User: The target is the sulfur carrier protein ThiS from Shewanella: MPQIDSHSQITLQLNGVEQIVRANLNLAELLILCDLPTQSVAIVVNDSVVPRSRWMHAVCQADDNITVFSAVAGG

The starting binder is a nanobody: EVQLVESGGGLVQAGGSLRLFCAASGFTFSSYYFAWLRQAPGKRREWVAYINKSGRALYADSVRDRFTISRDNAKNTVSLQMNSLKPEDTAIYFCAAASKPPLLLLTSDDVFDHWGQGTQVTVSS

Predicted complex (target, then binder):
């Protein structure tokens, strides 16, 4: 029995701030939705680095702790 | 004096194509995020496509690879190219604009500051 709306959005932490986003959003899409840079950044999810090659396949989960680091002074 | 004016809707055969346009005025176009949403008879309004200020796009699964959202900052227009249309795509299509990233895109109409009046798309089988 699919549930109404409880699977249409999730709550997660992004750079220490609680965000509510759609379910099934991957990390590449998260950067686009939030208008964050996709170059010169690294992403850590729950203390594990997620390589850029995996961003399209790494689906955000409820209560994920996501940190996006930008490179200082360039790439 | 903010306006979003949609055009390009109509009747089209299944398998066909249609291009919607949204002309924006009354605000700084390049500072806004845009989305297309649709509402089919008897259904909730649903997000279809989104484009951020940088021109990067997101799509609902139901339209991925068939629809393309684009923006033209010189002409203050947002467009939606719709290919391989299906009867299930029949809906009123709305253009919407937000001044902040619309993080609740799928679940709240409140994230959008401005709305067009909608344009009907009907796909016959």
């Amino acid at each position: 029995m699919p549930q109404i709306d409880s699977h249409s959005q999730i709550t997660l932490q992004l750079n220490g701030v609680e965000q509510i986003v759609r379910a099934n959003l991957n990390l590449a899409e998260l950067l686009i939705l939030c208008d964050l840079p996709t170059q010169s950044v690294a992403i850590v999810v729950n203390d594990s680095v997620v390589p850029r090659s995996r961003w399209m396949h790494a689906v955000c989960q409820a209560d994920d702790n996501i940190t996006v680091f930008s490179a200082v002074a360039g790439g | 004096e903010v306006q979003l004016v949609e055009s390009g809707g109509g009747l089209v055969q299944a398998g066909g194509s249609l291009r919607l346009f949204c002309a924006a005025s009354g605000f700084t176009f390049s500072s806004y995020y845009f989305a297309w949403l649709r509402q089919a008879p008897g259904k909730r309004r649903e997000w279809v496509a989104y484009i951020n200020k940088s021109g990067r796009a997101l799509y609902a699964d139901s339209v991925r690879d068939r629809f393309t959202i684009s923006r033209d900052n010189a002409k203050n227009t947002v467009s939606l190219q719709m290919n391989s249309l299906k009867p299930e795509d029949t809906a009123i299509y709305f253009c919407a604009a937000a001044s902040k990233p619309p993080l609740l895109l799928l679940t709240s109409d409140d994230v959008f500051d401005h709305w067009g009046q909608g344009t009907q798309v009907t796909v016959s089988s």

Where is the site?

Model: It spans the target's helix residues Glu29, Leu30 and Ile32 to Cys34, its loop from Asp35 to Thr38, and its strand residues Gln9 and Gln19 to Arg22. All structures and binding outcomes here are computed predictions, not measurements. Numbering is sequential along each chain, with no antibody scheme. Each step edits the best design so far, called the template.

User: What does N52Y/L58H/L104K do?

Model: It is predicted to diminish binding sharply. In the template, Asn52 hydrogen-bonds to the target's Asp35 and Ile32 backbone, Leu58 rests on the helix, and Leu104 meets target Ile20. The variant has no reliable pose, so no single edit can be blamed.

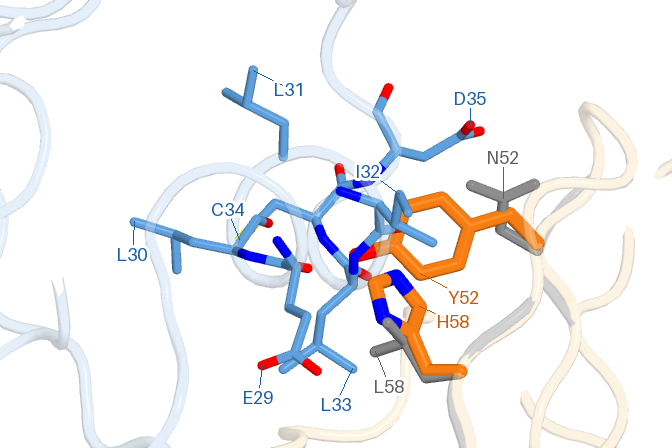
N52Y/L58H is overlaid on the template's pose beside target Glu29 to Asp35, with old side chains gray, new ones orange and target residues blue. Throughout, dashed lines are the polar contacts of just the one model drawn; the text goes by what most predictions agree on, which may be fewer bonds.

User: And Y33H/Y50I/K53N?

Model: This variant is far less likely to bind, by the model. The template's Tyr33 hydrogen-bonds to target Asp35, which Lys53 grazes, while Tyr50 covers target Ile32 and Leu33. Smaller side chains may fall short, but the new pose is too uncertain to tell.

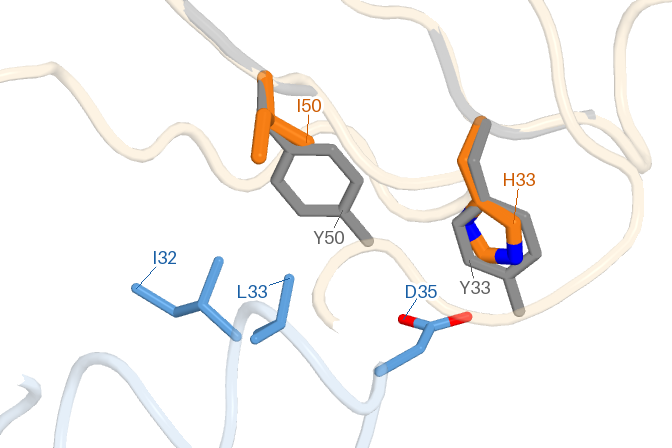
Y50I and Y33H are overlaid on the template's pose near target Ile32, Leu33 and Asp35.

User: How about Y33R/R56Q/S108D?

Model: The predicted effect is positive, and this becomes the template. In CDR1, Arg33 replaces tyrosine's hydrogen bond with a salt bridge to the negatively charged target Asp35. In CDR2, Gln56 keeps arginine's contacts with target Ile32 and Thr38, while binder position 108 has no stable contact either way. The pose shifts: binder Asn52 and Ser54 lose their hydrogen bonds to Asp35, and Lys53 gains one through its backbone. The charge pairing plausibly helps, though this step does not isolate it.

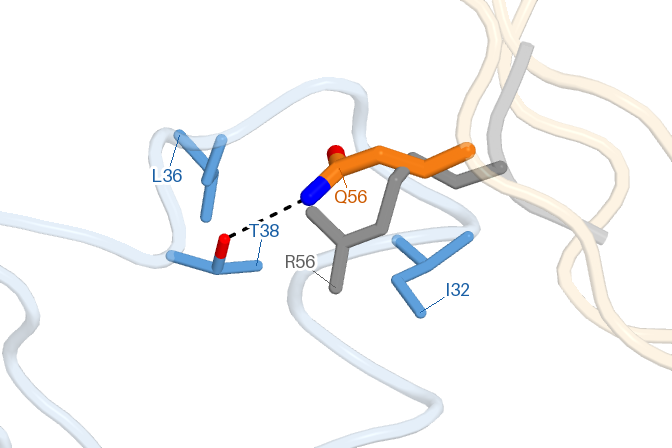
R56Q is shown with target Ile32, Leu36 and Thr38.

User: What comes of L58V/P101M/T107Y?

Model: It underperforms badly in silico. The shorter Val58 loses target Leu33, Met101 keeps proline's contact with target Cys34, and Tyr107 lies against target Ser6 and Arg22, where threonine only grazed His7. The pose moves, and binder Leu103 loses a backbone-to-backbone hydrogen bond with Arg22. These losses may outweigh the added packing.

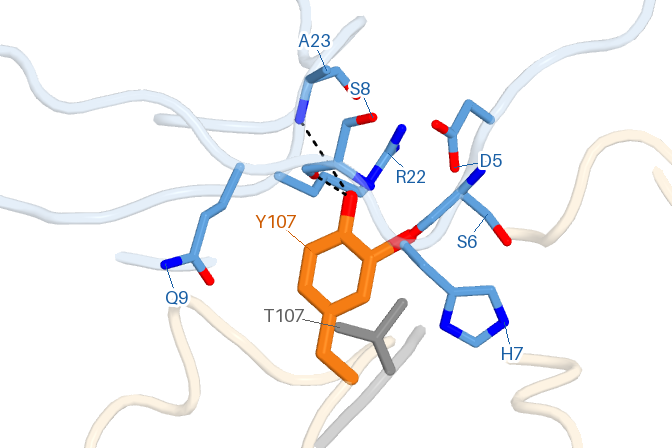
T107Y is shown with target Asp5 to Gln9, Arg22 and Ala23.

User: What about L105G alone?

Model: It is predicted to boost binding and is carried forward. This CDR3 position hardly meets the target, brushing Leu33 as leucine and Arg22 as glycine. Nearby, Pro102 gains packing on target Leu33 and Leu103 on target Cys34, though Leu106 leaves target Arg22. Glycine's flexibility may let the loop settle against the helix.

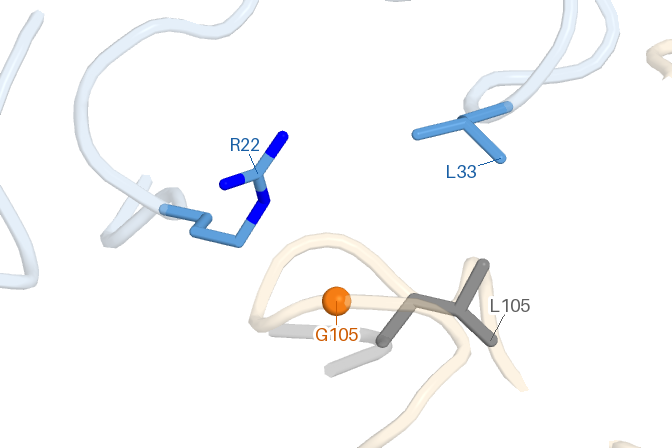
L105G is shown with target Arg22 and Leu33.

User: And G105N?

Model: That design is predicted to bind worse. Asn105 gives up glycine's faint touch on target Arg22 and finds no lasting contact, consistent with this position serving loop shape.

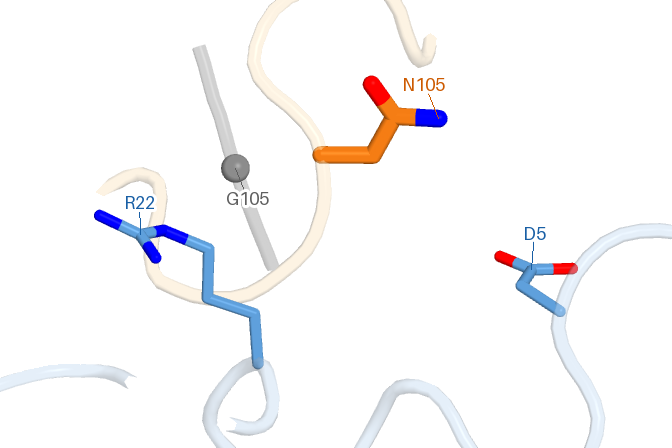
G105N is shown with target Asp5 and Arg22.

User: What happens with F112Y?

Model: Predicted binding is essentially unchanged, so the template stays. Neither ring at this CDR3 position holds a contact with the target.

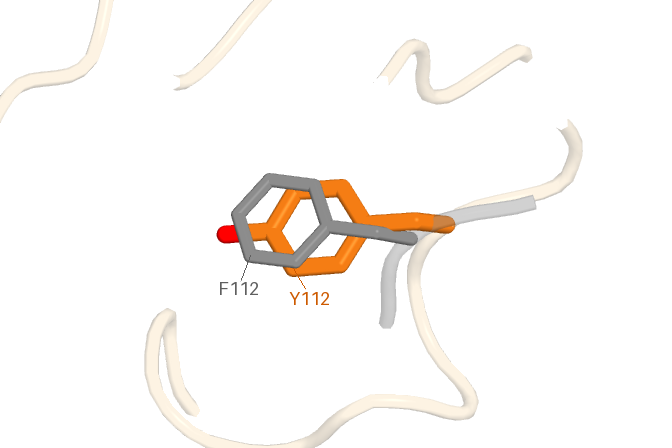
F112Y is shown with no target residue near enough to draw.

User: How does R33Y/A57T/L104Y fare?

Model: The predicted effect is strongly negative. Tyr33 trades the salt bridge to target Asp35 for a hydrogen bond, and binder Lys53 loses its backbone bond there. Tyr104 retains target Ile20 but loses Val21, while Thr57, like alanine, only skims target Ile32. Losses at either the loop or the strand could be responsible.

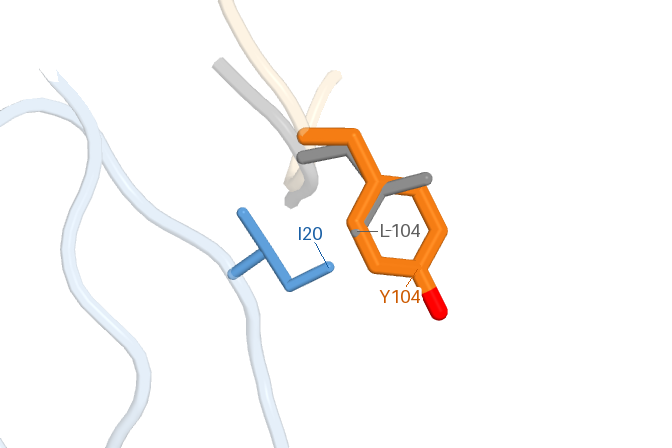
L104Y is shown beside target Ile20, with the old binder overlaid on the new pose.

User: And K53R/P102Y/L106V?

Model: It is predicted to bind much worse. Arg53 adds a salt bridge to target Asp35, Tyr102 stays on target Leu33, and Val106 makes only glancing contacts. However, the pose shifts, breaking Leu103's backbone bond to target Arg22 and lifting Leu104 off target Ile20 and Val21. The extra charge pair apparently cannot make up for releasing the strand.

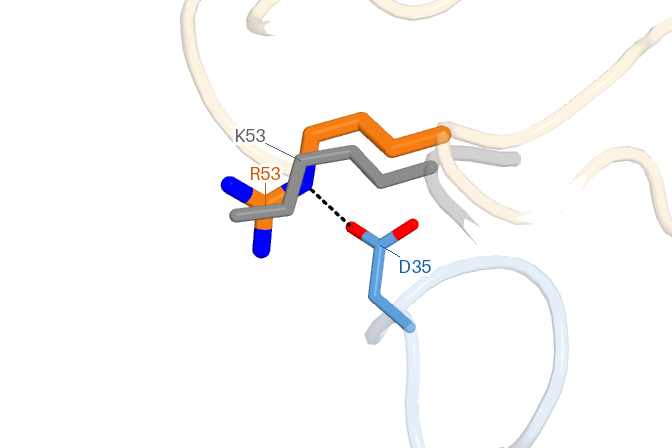
K53R is shown with target Asp35.

User: What does R33Y/A57T/L104D give?

Model: By the model, binding becomes far less likely. Tyr33 forfeits the salt bridge, and Thr57 remains peripheral. Asp104 scarcely reaches target Ile20, where leucine covered both Ile20 and Val21, and a carboxylate probably suits that nonpolar patch poorly. The shifted pose also pairs framework Arg64 with target Glu29 but brings it near the like-charged target Arg22.

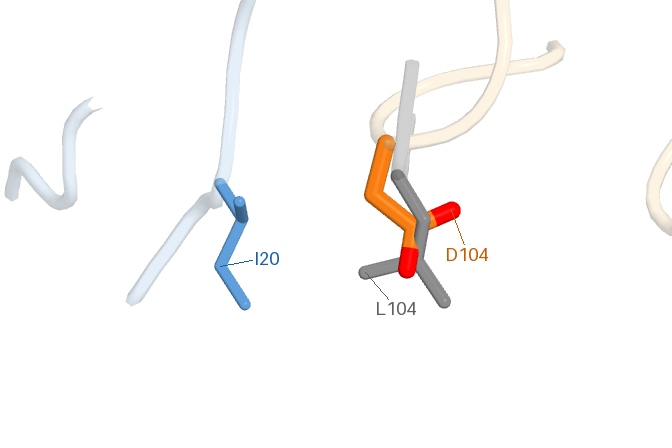
L104D is shown beside target Ile20, with the old binder overlaid on the new pose.

User: What about L58M?

Model: The predicted effect is neutral, and the template keeps leucine. Met58 preserves packing on target Ile32 and Leu33 and also reaches Glu29, suggesting that a similarly sized nonpolar side chain serves equally well.

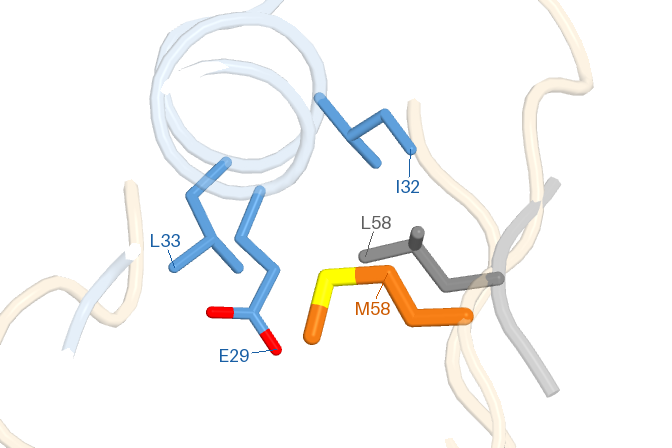
L58M is shown with target Glu29, Ile32 and Leu33.

User: And R33Y/Q56R/L104Y?

Model: In silico, it underperforms by a wide margin. Arg56 keeps the hydrogen bond to target Thr38, but Tyr33 lacks the salt bridge and Tyr104 only skirts the strand that leucine packed against. New hydrogen bonds from binder Tyr50 and Asn52 do not appear to compensate.

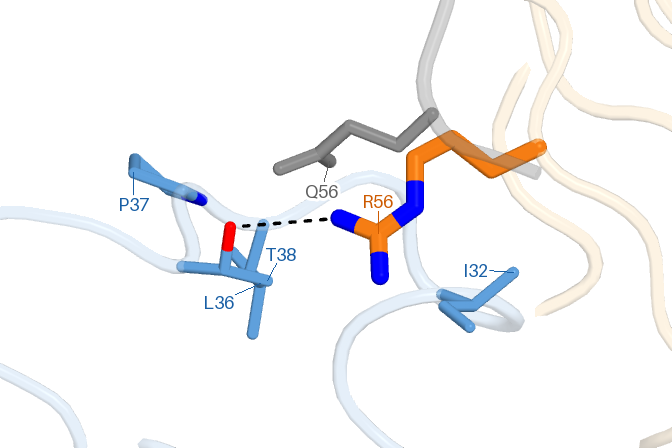
Q56R is shown with target Ile32, Leu36, Pro37 and Thr38.

User: What is the result of Y50F/N52V/L103F?

Model: This step is predicted to diminish binding greatly. In the template, Tyr50 lies on the helix, Asn52 bonds to the target's Ile32 backbone, and Leu103 nestles among target Val21, Leu33 and Cys34. Valine's side chain cannot hydrogen-bond, and phenylalanine may crowd that niche, but without a dependable pose these remain guesses.

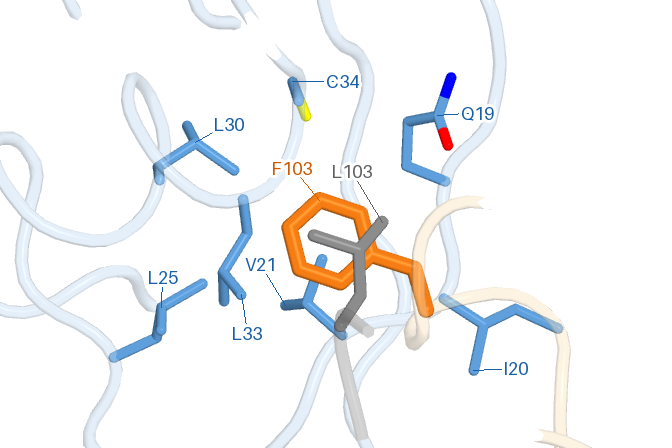
L103F is shown with target Gln19 to Val21, Leu25, Leu30, Leu33 and Cys34.

User: How about R33F/G105L/F112Y?

Model: The predicted effect is negative. Phe33 touches target Asp35 but cannot pair with its charge, and neither Leu105 nor Tyr112 holds a target contact. Losing the arginine and the glycine may both contribute.

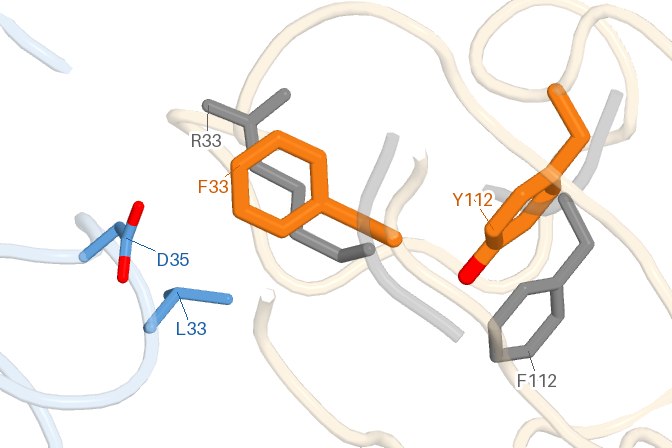
R33F and F112Y are shown with target Leu33 and Asp35.

User: What does R33Y do by itself?

Model: The variant is predicted to bind far worse. Tyr33 merely rests against target Asp35, with no salt bridge. Lys53 also loses its backbone bond to that aspartate, Asn52 its packing on target Ile32, and Leu104 its contact with target Val21. This isolates Arg33's importance, and its charge pairing probably steadies the wider interface. The contacts do not explain why the step containing Phe33 suffers less.

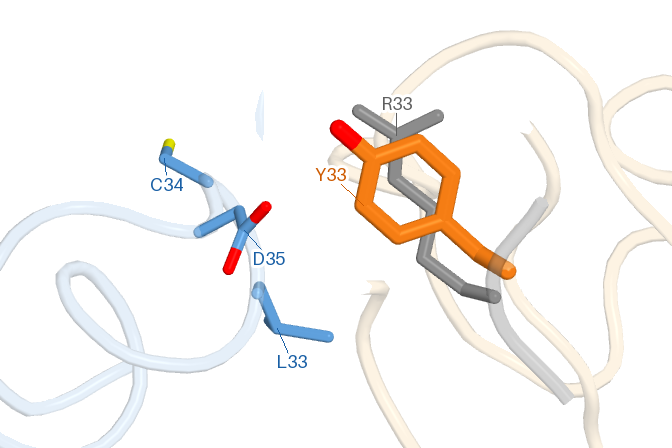
R33Y is shown with target Leu33, Cys34 and Asp35.

User: And A57T/K100L/F112Y?

Model: It outperforms the template in silico and replaces it. Binder position 57 still only brushes target Ile32, positions 100 and 112 have no persistent contact before or after, and Gln56 loses packing on target Thr38. The contacts do not account for the gain, and no one edit can take the credit.

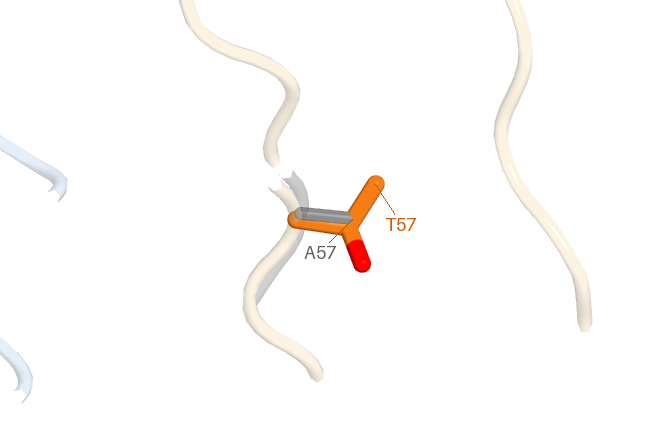
A57T is shown with no target residue near enough to draw.

User: What about L58R/P102W/L103Y?

Model: The model makes it much less likely to bind. The template's Leu58, Pro102 and Leu103 all press against target Leu33. A charge and two bulky rings may disrupt that nonpolar cluster, although the variant cannot be placed with confidence.

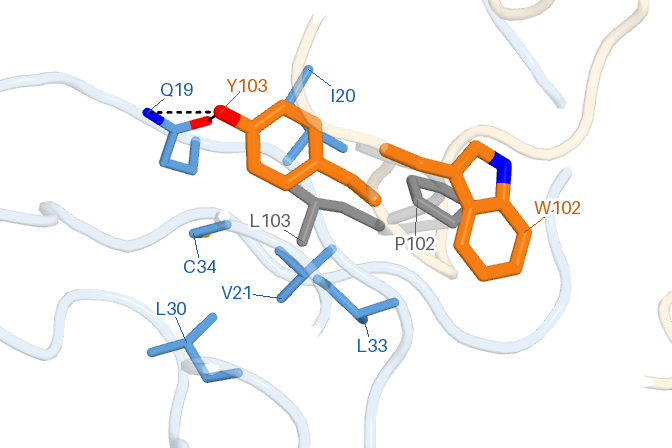
L103Y and P102W are shown with target Gln19 to Val21, Leu30, Leu33 and Cys34.

User: Which design is best overall?

Model: The one carrying Y33R/R56Q/A57T/K100L/L105G/S108D/F112Y has a confidently modelled interface and is predicted to bind far better than the start. Its sequence is: EVQLVESGGGLVQAGGSLRLFCAASGFTFSSYRFAWLRQAPGKRREWVAYINKSGQTLYADSVRDRFTISRDNAKNTVSLQMNSLKPEDTAIYFCAAASLPPLLGLTDDDVYDHWGQGTQVTVSS

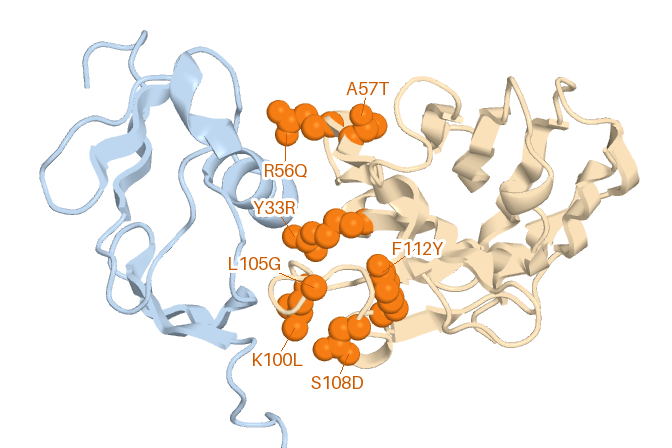
The final complex is shown with the target pale blue, the binder pale orange and side chains that differ from the start as orange spheres.

User: So what does this target want from a binder?

Model: The predictions favor polar partners for the target's loop: Arg33 and the Lys53 backbone for its Asp35, and Gln56 for its Thr38. Alongside, Asn52 bonds to the target's Ile32 backbone. They also favor nonpolar cover for the helix from binder Tyr50, Pro101, Pro102, Leu106 and leucine or methionine at 58. Binder Leu103 bridges helix and strand, with a backbone bond to target Arg22, while Leu104 covers target Ile20 and Val21. At binder position 105, glycine is preferred to leucine or asparagine.

The clearest thing to avoid, by the model, is trading Arg33 for tyrosine. Aromatic rings at binder positions 102 to 104, charges at 58 or 104, and replacements of Tyr50 or Asn52 also look unfavorable, though that evidence comes only from combined edits.